# Nanobody against a tail assembly chaperone: interface notes

Target, tail assembly chaperone (possibly one domain of it): MTNILTFDDLMAEVEETYKAIPFQGPTGEVFNLRALVLLPRHERKAILDAVKIVNDGESDADSQEDAIDAVLLAVADNANGFSAVLDALPLAAKAKLIKAWSEATQAPEA
Starting binder, a nanobody of 117 residues: QVQLVESGGGLVQAGGSLRLSCAASGINFDLLIAAWYRQDPGKQRALVARITGLDRTNYDDSVKGRFTISRDNAKNTVHLQMNSLKPEDTAVYYCNAYFPAALLSYWGQGTQVTVSS

A model of the two together, with the target as the first chain:
């Protein structure tokens, strides 16, 4: 037994620390909404831009909804299937979902 | 541009009450975690009260039962009702808004609360 830190051990540890949040859609399919810190850098940057629009006090409701959809689609593990789920949700439900996702997948504090 | 502006601080006698307000512009509180922190001279800011986007609240043990945090999304404000104030509550109080998944955090300039015996 060695004390070497392997790539697989490191990834298993971070994935256990930053667990995705499961959401069951209307057909019973489960979509995993991933923590932002586990996404590729360029996807993470685009999502951060959308998050700013989500929280922008000067965005209209349509722009806010588009930004919420963009964030949720980017973090879902099956974006094509999840797009249909989002089409069936009203804005109020999407707002609740992104709050739950954000609070459950919060980044670590120092 | 984002601004959080605190108001409602001041000087009050022990046993009295104050209501702190935090008005936001440039962001909406309804999707964020909002909090009140206090800072004593030479110390780090310490959490006093927090309200999440799903309206769950948490309080420091020293203020439970005396302080109440609340959110008014229609006015884009967060409040801290401070009852049964003690000299130990004397500090600068800061409003904070936070989007946890993205580590986006905003701070107000602070408001002084002074409780005399």
């Amino acid at each position: 037994m060695t004390n070497i830190l392997t790539f697989d051990d490191l990834m298993a540890e971070v994935e256990e620390t930053y667990k995705a949040i499961p959401f069951q859609g209307p057909t019973g399919e489960v979509f995993n909404l991933r923590a932002l810190v586990l996404l590729p850098r360029h996807e993470r940057k685009a999502i951060l831009d959308a998050v700013k629009i989500v929280n922008d006090g000067e965005s209209d409701a349509d722009s806010q909804e588009d930004a919420i959809d963009a964030v949720l689609l980017a973090v879902a593990d099956n974006a094509n299937g999840f797009s249909a789920v989002l089409d069936a949700l009203p804005l109020a439900a999407k707002a609740k979902l992104i709050k739950a996702w954000s609070e459950a997948t919060q980044a670590p504090e120092a | 541009q984002v601004q959080l502006v605190e108001s409602g601080g001041g000087l009050v006698q022990a046993g009295g009450s104050l209501r702190l307000s935090c008005a936001a512009s440039g962001i909406n509180f309804d999707l964020l975690i909002a909090a009140w922190y206090r800072q004593d001279p030479g110390k780090q800011r310490a959490l006093v009260a927090r309200i999440t986007g799903l309206d769950r609240t948490n309080y420091d043990d020293s203020v439970k039962g005396r302080f109440t945090i609340s959110r008014d999304n229609a006015k884009n404000t967060v409040h801290l009702q401070m009852n049964s104030l003690k000299p130990e509550d004397t500090a600068v109080y800061y409003c904070n808004a936070y989007f946890p998944a993205a580590l986006l955090s905003y701070w107000g300039q602070g408001t002084q609360v002074t409780v005399s015996s």

Tail assembly chaperones help bacteriophages build their tails. The site on this one is mostly helical. One patch holds the target's Val51, Val54 and Asn55, with Gly57 in the loop beyond. A second runs from Lys96 to Glu103 and continues into a loop with Gln106 and Ala107. The surface is mixed: greasy side chains sit beside lysines, a glutamate and exposed backbone.

All three binder loops take part. CDR1 lies over Asn55, Gly57 and Lys99, CDR2 over Lys99 and Glu103, and CDR3 reaches from Val51 to Ala107.

Structures and outcomes here are all computed; no experiment has tested any of them. Each mutant is built on the incumbent, the best design so far, and compared with it.

## 1. Asp30Glu + Phe99Leu

The complex formed by the target and the binder bearing Asp30Glu + Phe99Leu is likely much looser than with the incumbent, which stays. In the incumbent, Asp30 in CDR1 makes a backbone hydrogen bond to the target's Lys99, and Phe99 in CDR3 covers Val51, Asn55, Trp101 and Ser102. The mutant has no dependable predicted placement, so its contacts can't be read. Glu30 keeps the negative charge, while Leu99 gives up an aromatic ring, which may leave the patch less well covered. The two swaps can't be separated.

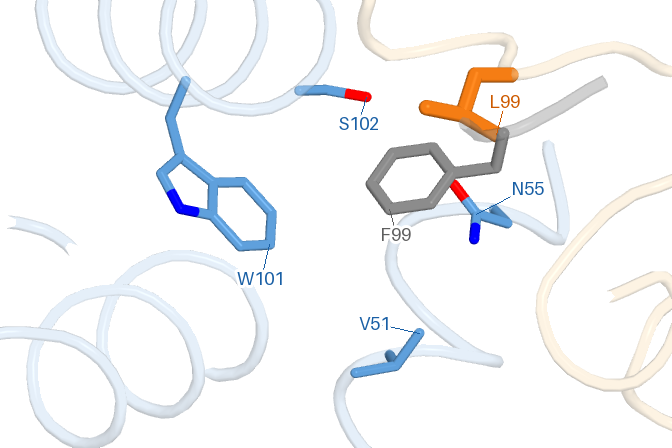
Phe99Leu near target residues Val51, Asn55, Trp101 and Ser102, with the old side chain in gray, the new one in orange and the target in blue. Each close-up shows one of several predicted models, with close polar atoms joined by dashes; the description keeps to bonds found in a majority of the models.

## 2. Gly53Arg + Leu103Arg

Under Gly53Arg + Leu103Arg, the interface is predicted to become far weaker, and the incumbent stays. Gly53 in CDR2 offers only backbone, bonded to the target's Lys99 and Glu103; Leu103 in CDR3 rests on Ala107. With two arginines the binder's position becomes uncertain. A likely problem is bulk and positive charge arriving beside Lys99, although Glu103 is also close. Which arginine matters more is unknown.

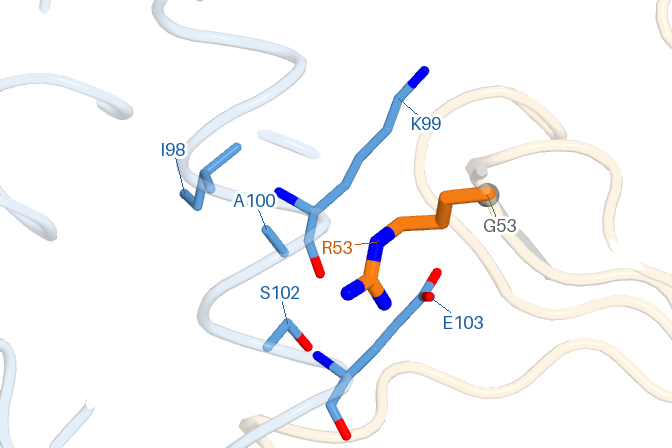
Gly53Arg laid onto the earlier design's pose, near target residues Ile98, Lys99, Ala100, Ser102 and Glu103.

## 3. Leu32His + Leu103Gln

The interaction between the target and the Leu32His + Leu103Gln variant is predicted to benefit, and this mutant becomes the incumbent. In CDR1, Leu32 only lies against the target's Asn55, whereas His32 hydrogen-bonds to it. In CDR3, Leu103 gives up Ala107, and Gln103 just grazes Gln106. Elsewhere the binder's Tyr106 gains a hydrogen bond to Asn55, while Asp30 loses its bond to Lys99, and Thr52 and Leu54 move off Glu103. Polar side chains probably suit polar Asn55 better, but the pair is only tested together.

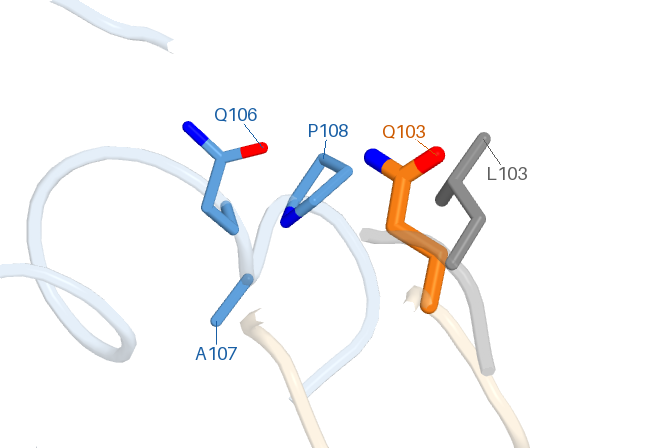
Leu103Gln near target residues Gln106, Ala107 and Pro108.

## 4. Gly53Ser + Phe99Met

The complex formed by the target and the binder bearing Gly53Ser + Phe99Met is likely much looser than with the incumbent, which stays. Gly53 holds Lys99 and Glu103 through its backbone, and Phe99 now covers the target's Val54 and Asn55. The model can't place the mutant reliably. Serine is a small change, while methionine swaps a ring for a flexible chain, but this pair alone doesn't show which one costs more.

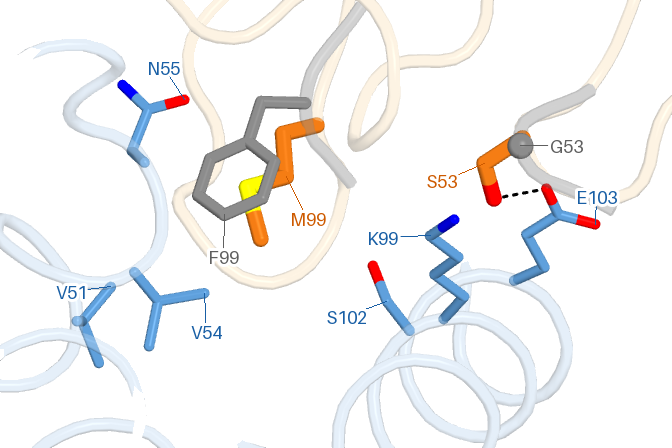
Phe99Met and Gly53Ser near target residues Val51, Val54, Asn55, Lys99, Ser102 and Glu103.

## 5. Arg50His + Pro100Ser

Under Arg50His + Pro100Ser, the interface is predicted to become far weaker, so the incumbent stays. Arg50 in CDR2 sits at the edge, just reaching the target's Ala110; His50 has no steady contact. In CDR3, Pro100 covers Ser102, Glu103, Gln106 and Ala107, and Ser100 replaces that with one hydrogen bond to the backbone of Ser102. Thr52 and Leu54 gain contacts with Glu103, but Ile33 leaves it and Gly53 loses its bond to Lys99. Reduced nonpolar cover at position 100 is a plausible cause, not an isolated one.

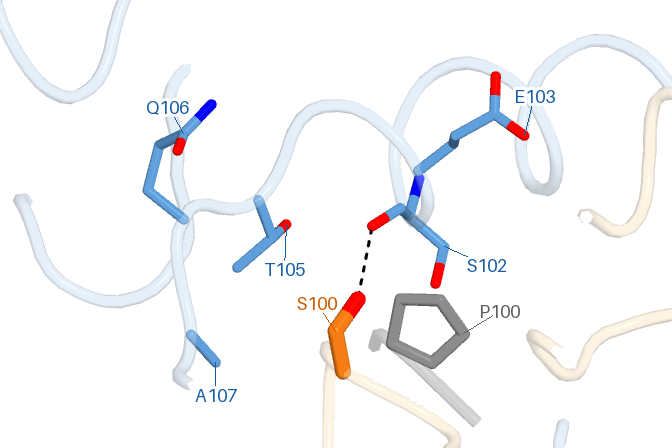
Pro100Ser near target residues Ser102, Glu103, Thr105, Gln106 and Ala107.

## 6. Ile27Leu + Leu54Asn

The interaction between the target and the Ile27Leu + Leu54Asn variant is predicted to suffer badly; the incumbent stays. Ile27 in CDR1 lightly brushes the target's Asn55 and Gly57. Leu54 in CDR2 lies along Lys99 and Ala100. No trustworthy arrangement emerges for the mutant. Asparagine is more polar than leucine and may cover Ala100 less well, though Ile27Leu could contribute too.

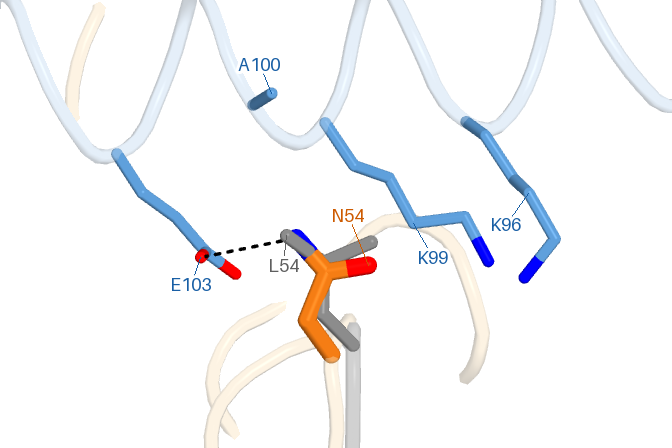
Leu54Asn near target residues Lys96, Lys99, Ala100 and Glu103.

## 7. His32Gly + Ala101Gln

The complex formed by the target and the binder bearing His32Gly + Ala101Gln is likely much looser than with the incumbent, which stays. His32 hydrogen-bonds to the target's Asn55, and glycine has no side chain to do so. Ala101 in CDR3 bonds through its backbone to Ser102; glutamine adds a long polar chain there. The mutant's predicted position is unreliable, so the damage can't be assigned to either swap.

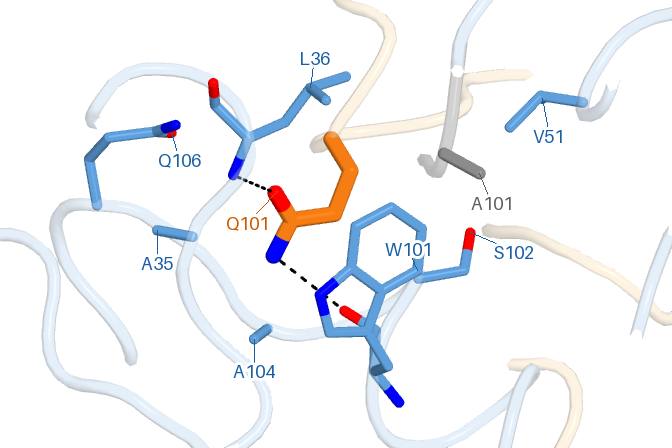
Ala101Gln near target residues Ala35, Leu36, Val51, Trp101, Ser102, Ala104 and Gln106.

## 8. Gly53Asn + Phe99Trp

Under Gly53Asn + Phe99Trp, the interface is predicted to become far weaker, and the incumbent stays. The starting contacts are the backbone bonds from Gly53 to Lys99 and Glu103, and Phe99 against the target's Val54 and Asn55. Again the modelled binder has no settled position. Tryptophan keeps an aromatic side chain but is larger, so fit may be the difficulty. Asn53 remains an equally possible culprit.

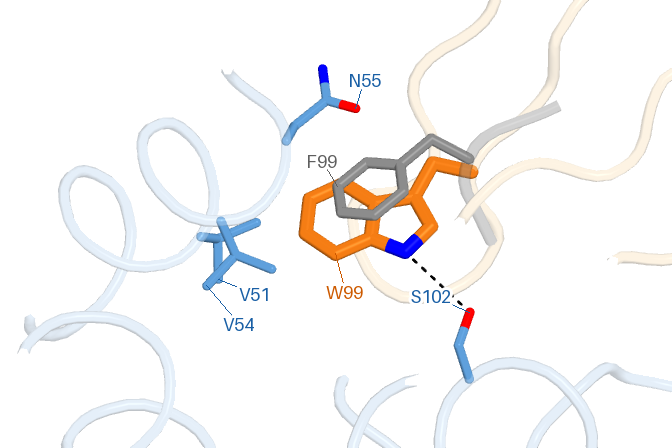
Phe99Trp near target residues Val51, Val54, Asn55 and Ser102.

## 9. Gly53Ser + Ala101Ile

The interaction between the target and the Gly53Ser + Ala101Ile variant is predicted to benefit, and this mutant becomes the incumbent. Ser53 keeps a backbone bond to the target's Glu103, adds a side-chain one, and rests on Lys99. Ala101 has only a backbone bond to Ser102; Ile101 instead covers Val51, Ile98, Trp101 and Ser102, with a backbone bond to Gln106. Thr52 also gains Glu103, while Pro100 leaves it. The larger nonpolar side chain probably suits this greasy pocket, but the credit is shared.

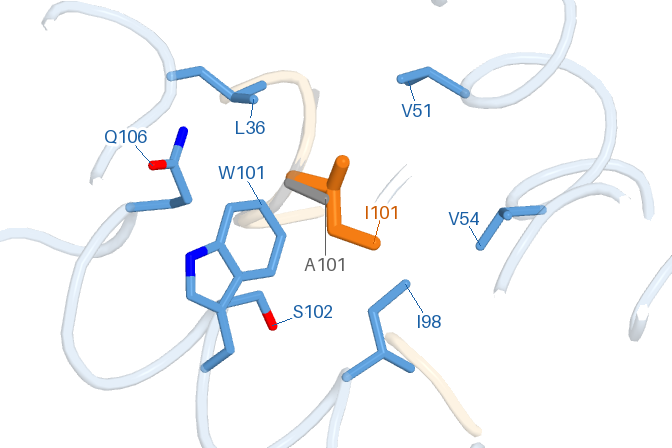
Ala101Ile near target residues Leu36, Val51, Val54, Ile98, Trp101, Ser102 and Gln106.

## 10. Ile27Trp

The complex formed by the target and the binder bearing Ile27Trp is likely much looser than with the incumbent, which stays. Trp27 brushes the target's Asn55 and Gly57 just as Ile27 does. The losses are in CDR3: Phe99 moves off Val54, and Ile101 drops its backbone bond to Gln106. The bulk of tryptophan may disturb its surroundings, but these modest changes don't fully explain so large a drop.

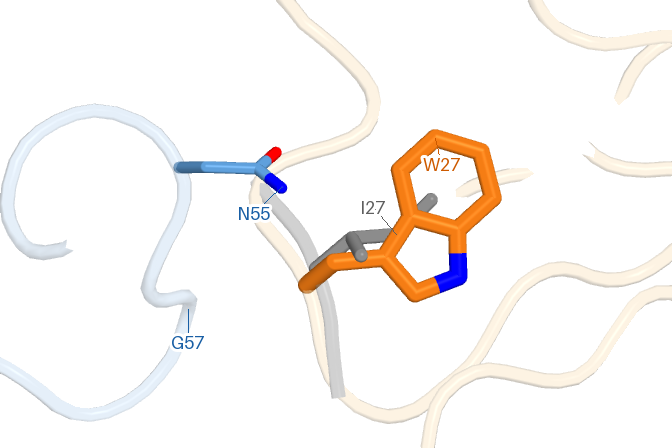
Ile27Trp near target residues Asn55 and Gly57.

## 11. Phe99Met

Under Phe99Met, the interface is predicted to become far weaker, so the incumbent stays. Here the swap stands alone. Phe99 covers the target's Val54 and Asn55; Met99 covers Val51 and Asn55. Ile33 also loses Glu103, and Ile101 its backbone bond to Gln106. Methionine is still nonpolar, so greasiness alone seems insufficient, and the aromatic ring probably matters.

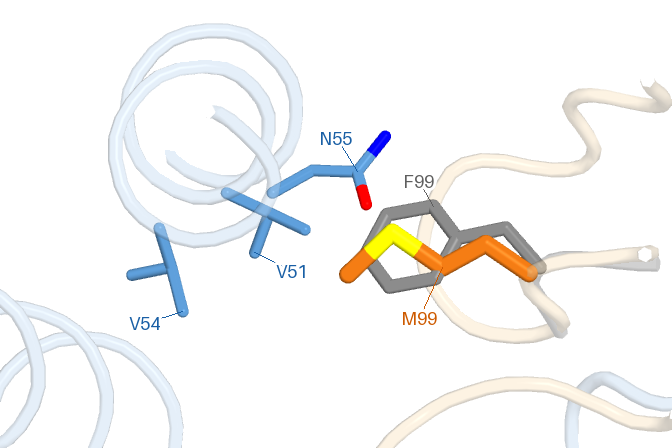
Phe99Met near target residues Val51, Val54 and Asn55.

## 12. Ser53Tyr + Phe99Thr

The interaction between the target and the Ser53Tyr + Phe99Thr variant is predicted to suffer badly; the incumbent stays. Ser53 rests on Lys99 and hydrogen-bonds to Glu103, while Phe99 covers Val54 and Asn55 on the target. The model finds no dependable pose for the mutant. Tyr53 is far bulkier than serine, and Thr99 is small and lacks the ring; either could hurt.

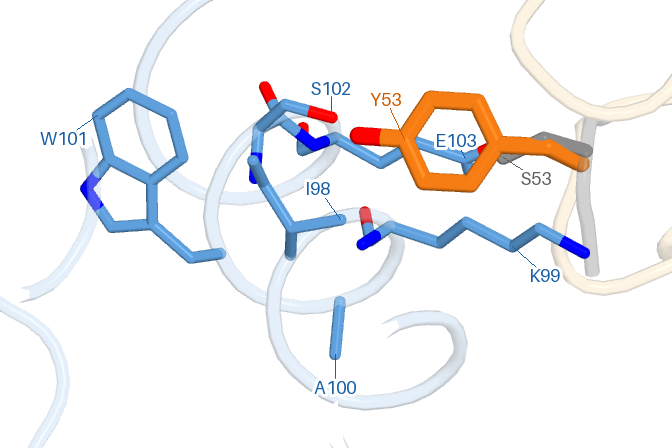
Ser53Tyr laid onto the earlier design's pose, near target residues Ile98, Lys99, Ala100, Trp101, Ser102 and Glu103.

## 13. Ser53Ala + Phe99Lys

The complex formed by the target and the binder bearing Ser53Ala + Phe99Lys is likely much looser than with the incumbent, which stays. Ala53 can't make the side-chain hydrogen bond that Ser53 makes to the target's Glu103. Lys99 on the binder puts a charge where Phe99 covers Val54, a poor match for a nonpolar neighbor. The predicted pose is too uncertain to weigh one swap against the other.

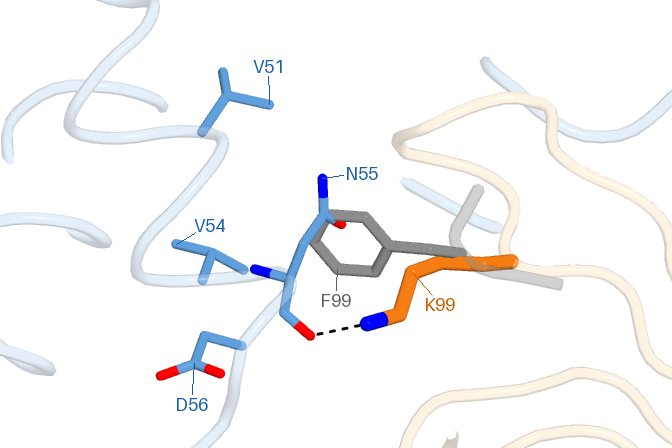
Phe99Lys near target residues Val51, Val54, Asn55 and Asp56.

## 14. Leu54Gly + Tyr98Gln

Under Leu54Gly + Tyr98Gln, the interface is predicted to become far weaker, and the incumbent stays. Leu54 covers the target's Lys99, Ala100 and Glu103. Tyr98 in CDR3 hydrogen-bonds to the backbone of Gln106 and lies over Ala107 and Pro108. The mutant's placement can't be trusted. Both swaps remove nonpolar surface, a likely but undivided cost.

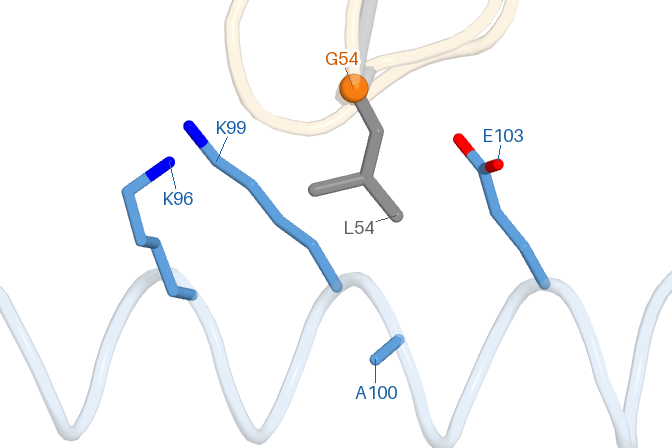
Leu54Gly laid onto the earlier design's pose, near target residues Lys96, Lys99, Ala100 and Glu103.

## 15. Pro100Lys + Ile101Leu

The interaction between the target and the Pro100Lys + Ile101Leu variant is predicted to suffer badly; the incumbent stays. Pro100 covers the target's Ser102, Gln106 and Ala107, and Ile101 fills the space by Val51, Ile98 and Trp101. The binder no longer docks consistently in the model. Lys100 brings charge to a compact nonpolar position, while Leu101 changes shape more than polarity. Their shares are unresolved.

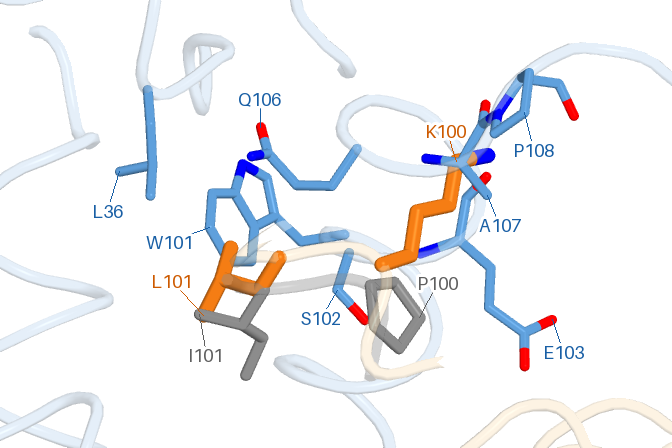
Ile101Leu and Pro100Lys laid onto the earlier design's pose, near target residues Leu36, Trp101, Ser102, Glu103, Gln106, Ala107 and Pro108.

## 16. Leu31Thr + Ile101Leu

The complex formed by the target and the binder bearing Leu31Thr + Ile101Leu is likely looser than with the incumbent, which stays. The binder adopts a different pose. Leu31 in CDR1 covers the target's Val54 and Lys99; Thr31 meets Val51 and Lys52, with a backbone bond to Asn55. Leu101 shifts to Ala67, Ile68 and Ile98, with backbone bonds to Asn55 and Gln64. Since everything moves, the contacts don't single out a cause.

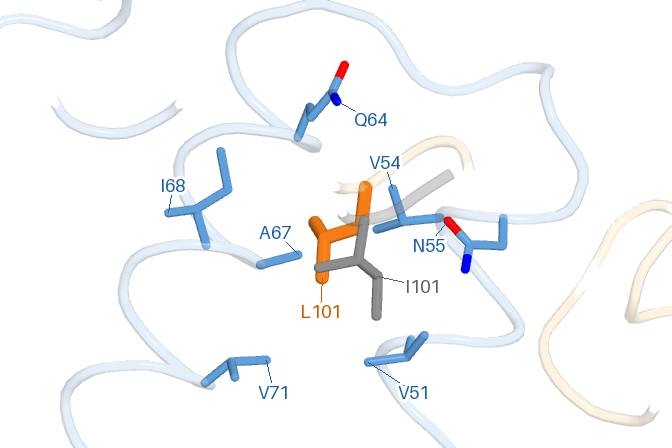
Ile101Leu in the new pose with the old binder laid onto it, near target residues Val51, Val54, Asn55, Gln64, Ala67, Ile68 and Val71.

## 17. Leu54Lys + Ile101Gln

Under Leu54Lys + Ile101Gln, the interface is predicted to become far weaker, so the incumbent stays. Leu54 lies over the target's Lys99, Ala100 and Glu103, and Ile101 over Val51, Ile98, Trp101 and Ser102. The mutant yields no stable answer about where it sits. Lys54 may be repelled by Lys99, and Gln101 is polar in a largely greasy pocket; neither effect is isolated.

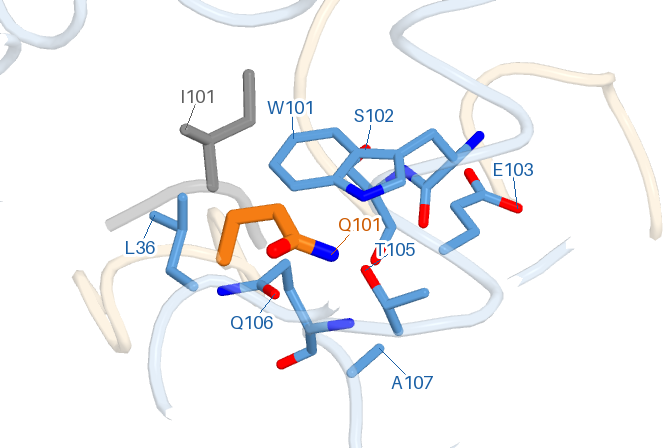
Ile101Gln laid onto the earlier design's pose, near target residues Leu36, Trp101, Ser102, Glu103, Thr105, Gln106 and Ala107.

## 18. Leu31Phe

The interaction between the target and the Leu31Phe variant is predicted to benefit, and this mutant becomes the incumbent. Leu31 touches the target's Val54 and Lys99. Phe31 keeps both and adds Ile68, Ala95 and Ile98, while His32 also settles against Asn55. The larger aromatic side chain probably covers more of this nonpolar patch. As a lone swap, it earns the credit itself.

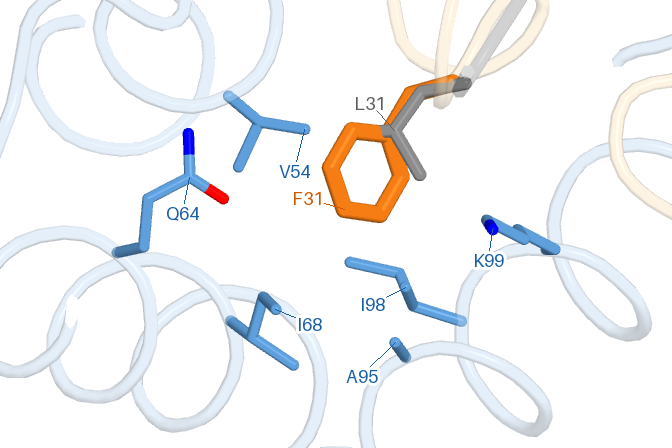
Leu31Phe near target residues Val54, Gln64, Ile68, Ala95, Ile98 and Lys99.

## Final design

The overall best is the last incumbent, carrying Leu31Phe, Leu32His, Gly53Ser, Ala101Ile and Leu103Gln. It is predicted to bind far better than the starting binder. In its modelled complex, Asp30 also forms a salt bridge with the target's Lys99.

Final binder: QVQLVESGGGLVQAGGSLRLSCAASGINFDFHIAAWYRQDPGKQRALVARITSLDRTNYDDSVKGRFTISRDNAKNTVHLQMNSLKPEDTAVYYCNAYFPIAQLSYWGQGTQVTVSS

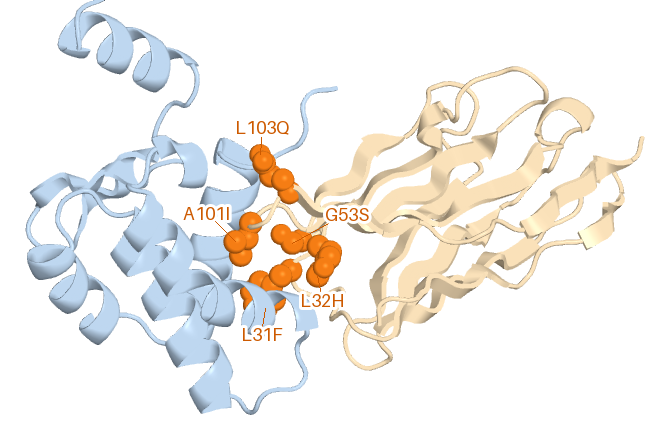
The whole final complex, with the target in pale blue, the binder in pale orange and the side chains that differ from the start as orange spheres.

## What this target wants from a binder

The predictions favor an aromatic, nonpolar anchor at each end of the Val54 patch. Phe31 is the clearest gain, since it is tested alone. Phe99 is best left as it is: methionine fails alone, and leucine, tryptophan, threonine and lysine all fail in company.

Position 101 favors isoleucine against Val51, Ile98 and Trp101. Glutamine and leucine do worse there, always alongside another swap. Position 53 favors a small residue able to hydrogen-bond to Glu103. Serine succeeds with Ile101 and fails with Met99, while arginine, asparagine, tyrosine and alanine appear only in losing pairs.

Near Asn55, a polar His32 looks helpful, though it arrives together with Gln103. Leu54, Tyr98 and Pro100 seem worth keeping for their nonpolar cover, with the doubt that every replacement is paired. At position 27, tryptophan alone is harmful, so extra bulk there is best avoided. Added positive charge near Lys99, or polar side chains over the greasy patches, also looks unpromising.